# Substitutions in a minibinder against an ASCH domain-containing protein

The binder covered a surface of the target, an ASCH domain-containing protein, made up of an exposed loop, a short stretch of strand and several flanking helices. Aromatic side chains offered nonpolar packing there, and acidic side chains offered partners for salt bridges. All structures and outcomes described here were predicted by computation, and none was measured.

Target sequence: MAAGRAVGSVRGMDLDDLPVTEFAFPGPLRDQLVAAILSGAKTTTSALVADYEHHGEPLPEAGLRSAVIDSAGRRVAAIELTDVRVVRLADIDLRHAVDEGEGDESVAQWRAGHEEFWYSPEVRAELGPDFTVDDDTLVLAQRFRLLHRASGG

Starting binder sequence: MIEEMREALKYYEENLDSRAAGVKAVREYTDLAKEMLKDPDLSPEERAELEEVHEGLVELRYRYFQMSRNR

Here is the predicted structure of the unmutated complex.
């Protein structure tokens, strides 16, 4: 009878009721990442465990559903975390890196791209001037699936 | 300067625009306010205003950081 209670949601899942998730700052990178999610090319994402520890926030768990936000602030899709792992940066594998959907063809390319952001002034401002990234840095490796896209209007 | 920071804070809170210019501006104002708070000659009123603005800037900087949490 799950279908019976879902009758009130004729258009599918109501994006307005989901917590938002954001992929990079609004602009070209977010547009690229959101497009990759919508096409199915992006099914993983990476975050720093240090971010959650610094801010005293619990890590997300598999089953969490979120609304994807585009660069205009619009909720454009619903996704669901299907796997959440804490792994060393050195242990990120090629499948995870490719499935982030940025066109990386090696873990080295993926890592270089992420380290560019992780060493940025923005990250140092939040996590401290001595924040560094190395092989033992803990990465929150998340896999998700697209539940549905927003209707056009 | 404190008034300029307050105006910037209000603007970016109302226009949560994380284009590179907005992100950089909030970080730079946050750093500047922190440095200005080191001045022992601030009047009690100036110190209170600057502390309030600095707190707001720190919160806004964190909001921008949350936007970039996942890639």
């Amino acid at each position: 009878m799950a279908a019976g209670r879902a009758v009130g949601s004729v258009r599918g899942m109501d994006l307005d009721d989901l917590p938002v998730t954001e992929f990079a700052f609004p602009g070209p990178l977010r547009d690229q990442l959101v497009a990759a999610i919508l096409s199915g090319a992006k099914t993983t994402t990476s975050a720093l465990v240090a971010d959650y520890e610094h801010h005293g926030e619990p890590l997300p768990e598999a089953g969490l559903r979120s609304a994807v936000i585009d660069s205009a602030g619009r909720r454009v899709a619903a996704i669901e975390l299907t796997d959440v792992r804490v792994v060393r940066l050195a242990d990120i594998d090629l499948r995870h890196a490719v499935d982030e959907g940025e066109g990386d063809e090696s873990v080295a390319q993926w890592r270089a791209g992420h380290e560019e952001f992780w060493y940025s002034p923005e990250v140092r401002a939040e996590l401290g001037p001595d924040f560094t990234v190395d092989d033992d840095t803990l990465v929150l490796a998340q896999r998700f699936r697209l539940l549905h896209r927003a209707s056009g209007g | 300067m404190i008034e300029e920071m307050r105006e910037a804070l209000k603007y970016y809170e109302e226009n949560l625009d994380s284009r590179a210019a907005g992100v950089k501006a909030v970080r730079e104002y946050t750093d500047l306010a922190k440095e200005m708070l080191k001045d022992p000659d601030l009047s009690p009123e100036e110190r209170a205003e600057l502390e309030e603005v600095h707190e707001g800037l720190v919160e806004l900087r964190y909001r921008y950081f949350q936007m970039s949490r996942n890639r």

In the starting model, the binder's third helix and C-terminal tail made most of the contacts. Binder Y64, M67 and S68 gathered around target F25, joined by V23 from the binder's second helix. Binder R27, R61 and R63 paired with target E122, E126 and E22, respectively. Each trial was compared with the incumbent, the best design up to that point.

Trial 1. With N70Q, the binder was predicted to bind the target less avidly. N70, in the binder's tail, had rested against target F23 and formed hydrogen bonds with target Q142 and the A24 backbone. The variant could not be placed reliably. Glutamine retained the amide, so its extra length may have been the difficulty.

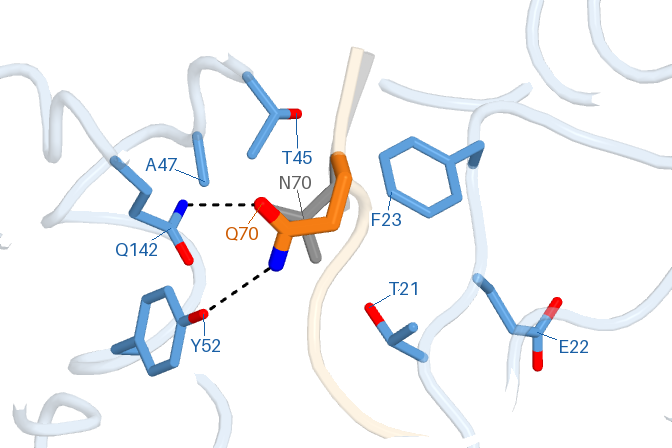
N70Q near target T21, F23 and Q142, with the old side chain in gray, the new one in orange and target residues in blue. Only one of the repeated predictions is pictured each time, with dashes for its possible hydrogen bonds; the text follows the consensus of the predictions, so the two can differ.

Trial 2. Adding N70E was expected to make binding weaker. No dependable pose emerged to show what became of the asparagine's hydrogen bonds. Glutamate added both length and negative charge, plausibly a poor match for an already acidic surface.

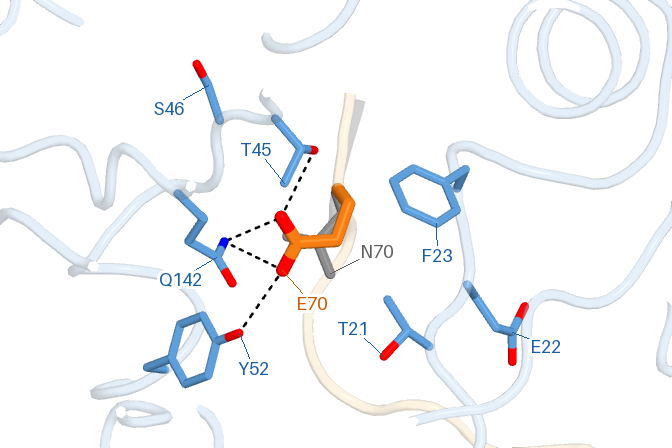
N70E with target E22, F23 and Q142.

Trial 3. In the prediction, S68Y/R69Y/N70W appeared to compromise binding. Binder S68 had lain against target F25 and F117, and binder R69 had formed salt bridges with target D51 and E57. The three aromatic replacements removed that charge and may have crowded the site, but the pose was uncertain and no single substitution could be blamed.

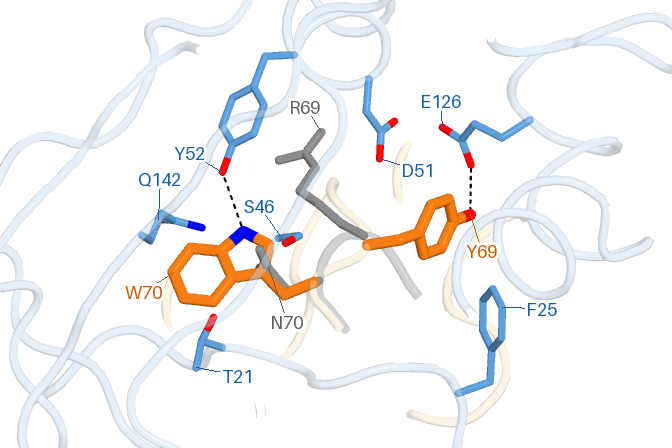
N70W and R69Y with target D51, Y52 and Q142.

Trial 4. N70S weakened predicted binding, again leaving the binder's placement unresolved. Serine may have been too short to reach target Q142. Since smaller and larger replacements had all lost, the site seemed to suit the particular size and polarity of asparagine.

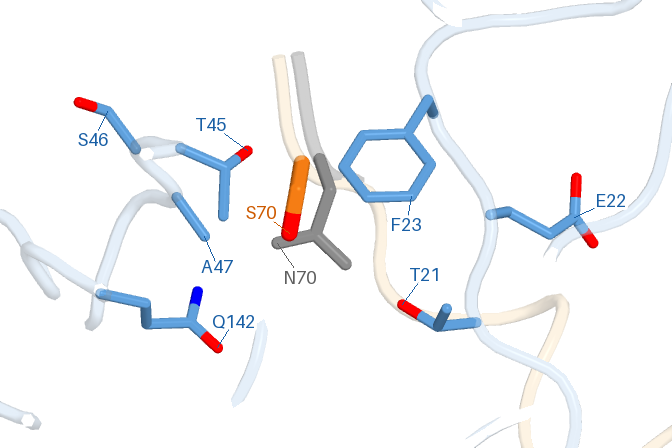
N70S with target F23, T45 and Q142.

Trial 5. According to the prediction, Q66R made the binder no better or worse at holding the target. Q66, on the binder's third helix, had only grazed target E22 and E57, whereas arginine formed a salt bridge with E22. The pose shifted and binder R71 lost a backbone hydrogen bond to target S46, perhaps offsetting the gain. The starting design remained the incumbent.

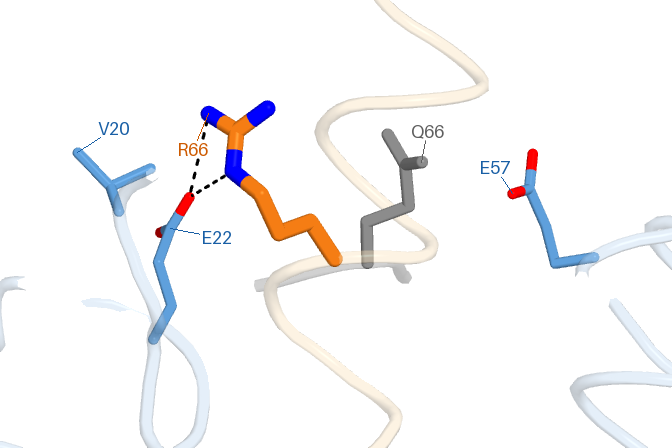
Q66R with target V20, E22 and E57.

Trial 6. With V23W/S68V/R71N, the binder was predicted to bind far more avidly, and this variant became the incumbent. Binder W23 kept the contacts with target F25 and E122 and added F117, while binder V68 added target A24 to the serine's contacts. Binder N71 gave up the arginine's salt bridge to target E102 but hydrogen-bonded to target H114 and lay against F117. Fuller nonpolar packing and a better-fitting tail were both plausible causes, but the pose moved and the trial did not separate the substitutions.

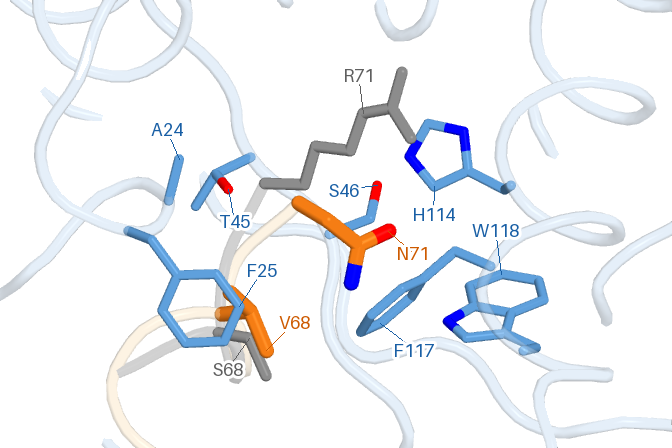
R71N and S68V with target A24, F25, H114 and F117.

Trial 7. Adding W23K was expected to make binding much weaker. The tryptophan had covered target F25, F117 and E122, and the lysine variant gave no trustworthy pose. A charged group may have been poorly tolerated beside the aromatic rings, even with a glutamate nearby.

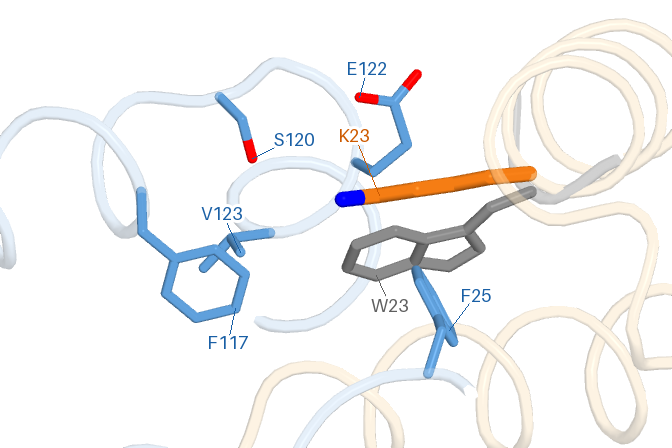
W23K, laid onto the earlier design's pose, with target F25, F117 and E122.

Trial 8. In the computed comparison, F65N appeared to impair binding. F65, on the binder's third helix, had spanned target D51, H55, V123, E126 and L127. Asparagine kept only H55 and added a hydrogen bond to target E57, while a shift in pose pulled binder W23 from its contacts. The new polar interaction apparently did not make up for the lost nonpolar packing.

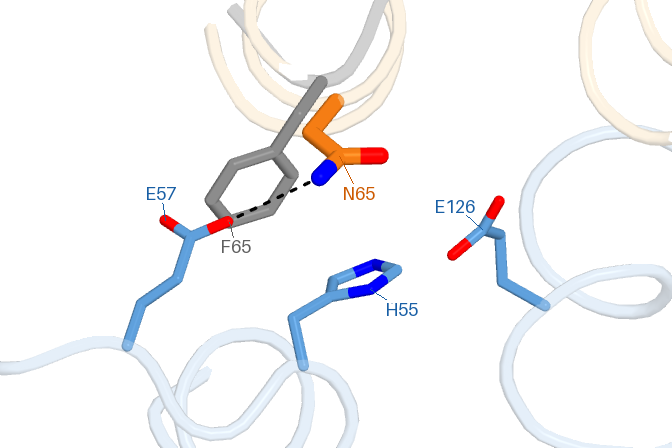
F65N with target H55, E57 and E126, the old binder laid onto the new pose.

Trial 9. W23T left predicted binding about unchanged and was not kept. In a shifted pose, threonine sat against target A125 and E126, away from the aromatic pair that tryptophan had touched. The salt bridge to target E122 passed from binder R27 to R19, and binder L16 and A20 gained contacts, suggesting a roughly even exchange.

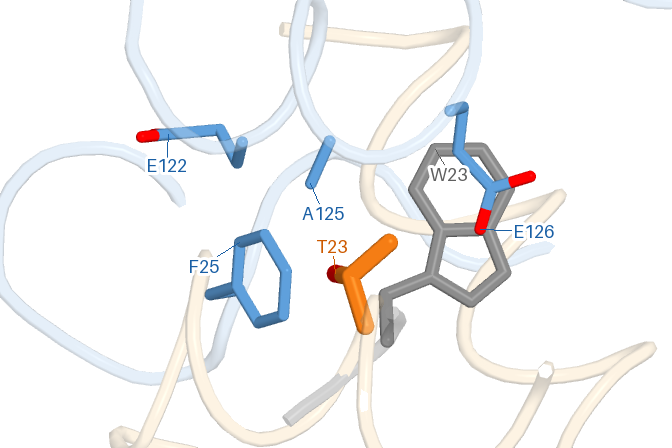
W23T with target F25, A125 and E126, the old binder laid onto the new pose.

Trial 10. According to the prediction, V68A made the binder worse at holding the target. Alanine still reached target F25 and F117 but no longer A24. The binder's tail also lost hydrogen bonds to target Q142 and S46, although it regained one to A24. The branched valine probably filled this nonpolar site more completely.

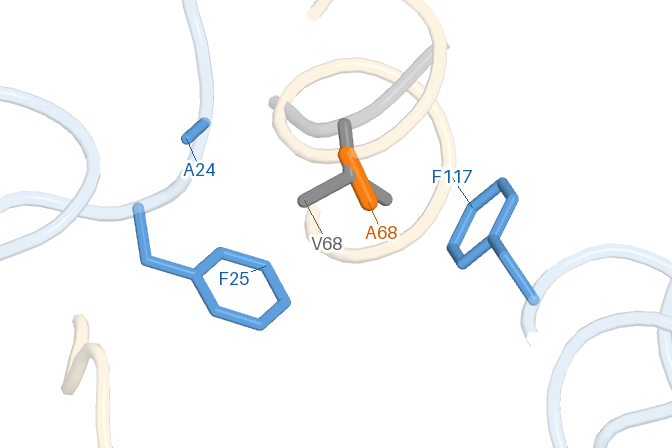
V68A with target A24, F25 and F117.

Trial 11. With V58L/Y62R/N71H, the binder was predicted to bind far less avidly. Binder V58 had made little contact, but binder Y62 had engaged target H55, E57 and E126, and binder N71 had tied the tail to target T45, S46 and H114. The new complex was too uncertain to interpret, and any of the substitutions could have contributed.

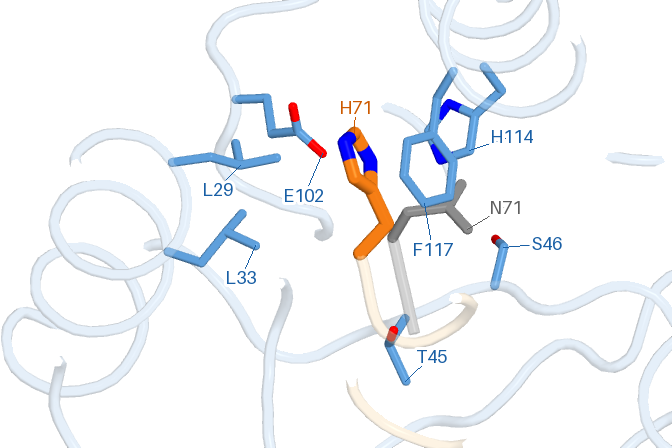
N71H with target T45, S46, H114 and F117.

Trial 12. Adding V58Q was expected to make binding much weaker. V58, on the binder's third helix, had merely brushed target E126, and the variant had no reliable placement. The contacts did not explain so large a loss.

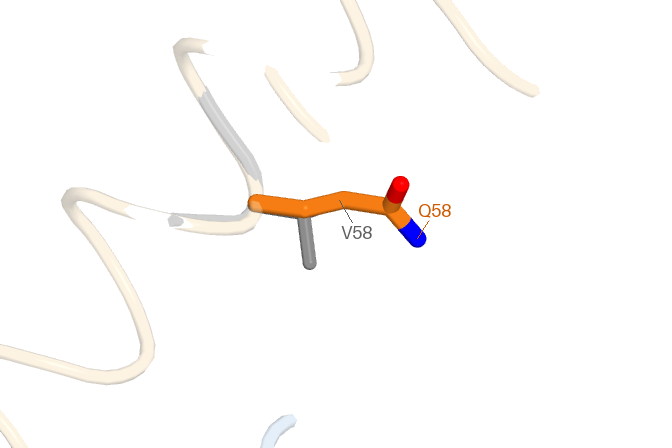
V58Q, laid onto the earlier design's pose, with no target residue close enough to be drawn.

Trial 13. In the prediction, W23V appeared to boost binding, and the variant became the incumbent. Like threonine, valine lay against target A125 and E126 in a shifted pose, and binder R19 took over the salt bridge to target E122 from binder R27. Valine has a methyl where threonine has a hydroxyl, which may have favored packing against the target alanine. Because this restored the starting residue, the advantage over the start now rested on S68V/R71N.

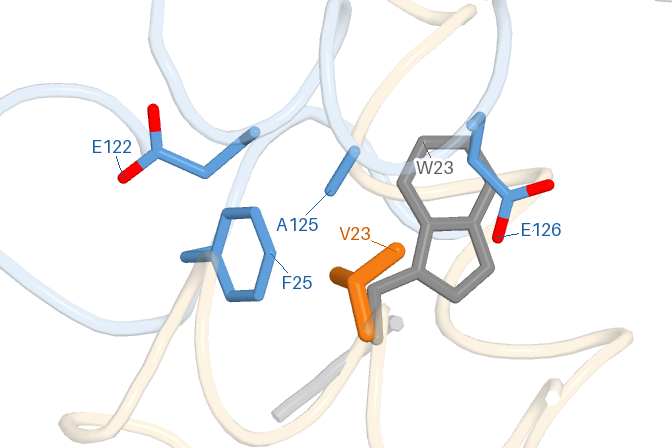
W23V with target E122, A125 and E126, the old binder laid onto the new pose.

Trial 14. F65I strengthened predicted binding and was carried forward. In the incumbent's pose, phenylalanine had touched target D51, Y52, H55 and E57, of which isoleucine kept only H55. However, binder Y62 gained a hydrogen bond to target E57, and binder K24 and Q66 settled against target A125 and E22, respectively. Taken with F65N, this suggested that the position favored a hydrophobic side chain, and that a more compact one let other residues engage.

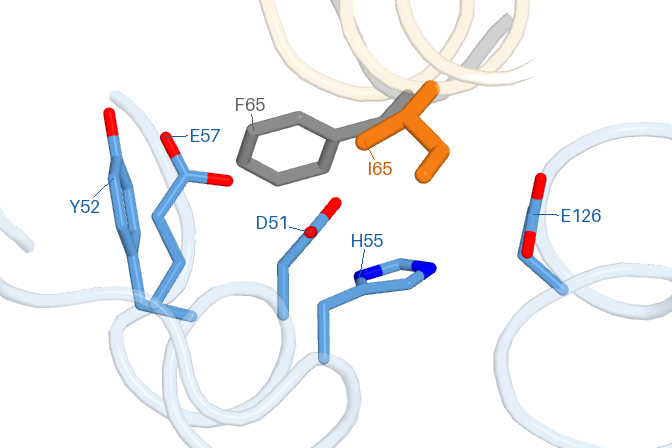
F65I with target D51, Y52, H55 and E57.

Trial 15. According to the prediction, L16F/R61F/Y64V made the binder far worse at holding the target. Binder F16 scarcely reached target P26, where leucine had rested. Binder F61 lay against target H55 and E126 but could not replace the arginine's salt bridge to E126, and binder V64 lost the tyrosine's contact with target F25. Each substitution gave something up, and their shares of the loss were not resolved.

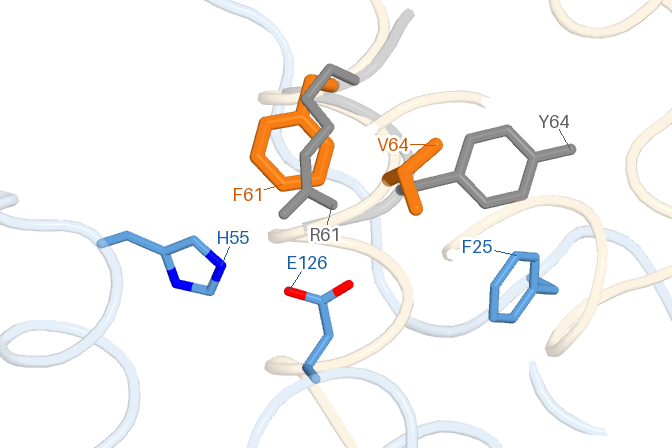
R61F and Y64V with target F25, H55 and E126.

Trial 16. With R19G, the binder was predicted to bind much as before, and the incumbent stayed. R19, in the loop before the binder's second helix, had touched target F25 and formed a salt bridge with target E122. Glycine retained almost none of this, which implied that these contacts contributed little on balance.

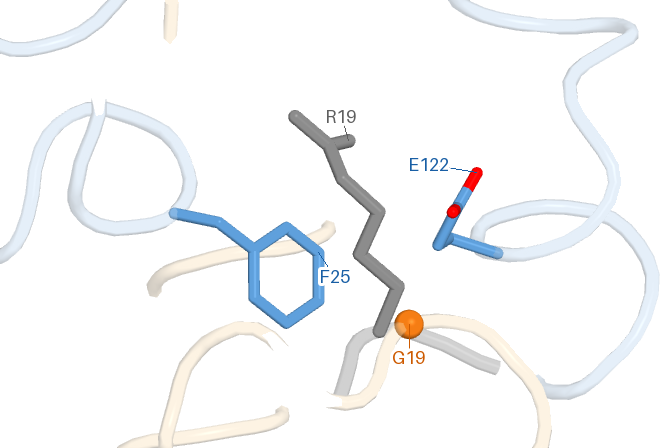
R19G with target F25 and E122.

Trial 17. Adding L16W was expected to make little difference to binding, and it was not kept. L16, in the same binder loop, had met target P26, and tryptophan extended the contact to target F25. The added aromatic surface brought no evident benefit.

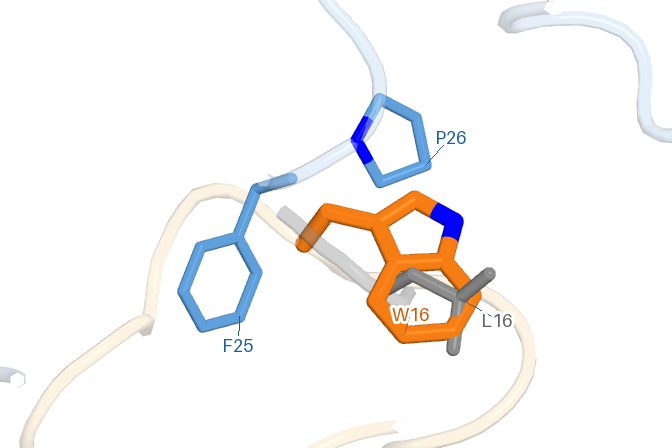
L16W with target F25 and P26.

The best design overall came from trial 14 and differed from the start by F65I/S68V/R71N. Its interface was modelled with confidence, and its predicted binding was far better than that of the starting design.

Final binder sequence: MIEEMREALKYYEENLDSRAAGVKAVREYTDLAKEMLKDPDLSPEERAELEEVHEGLVELRYRYIQMVRNN

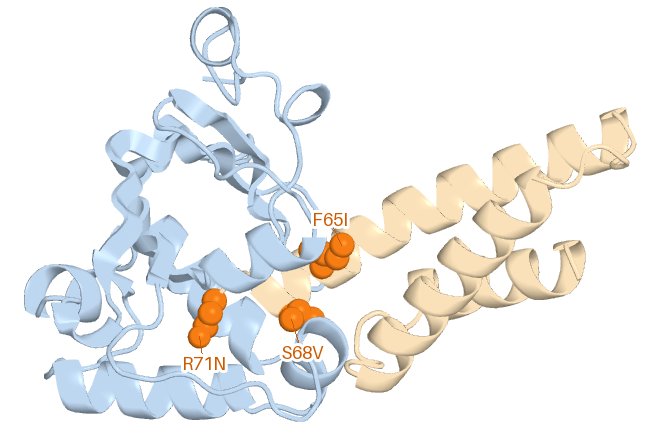
The whole final complex, with the target in pale blue, the binder in pale orange and the side chains that differ from the start as orange spheres.

The predictions favored an interface carried by the binder's third helix and tail, with compact hydrophobic side chains at key packing sites. These were binder I65 against target H55, binder V68 against target F25 and V123 and, from the second helix, binder V23 against target A125 and E126. In the tail, asparagine outranked every alternative tried at binder position 70, while N71 was supported only in combination with V68. The favored design also kept binder Y64 and M67 on target F25, binder Y62 bonded to target E57, and binder R61, R63 and R69 opposite the target's acidic residues, although none of these was tested alone.

The predictions argued against lysine at binder position 23, glutamine at 58, asparagine at 65 and alanine at 68, and against the combinations that traded binder R61 or R69 for an aromatic residue. An extra salt bridge at binder position 66 or a larger side chain at 16 offered no predicted gain. On this surface, the predictions appeared to reward the fit of a side chain more than its bulk.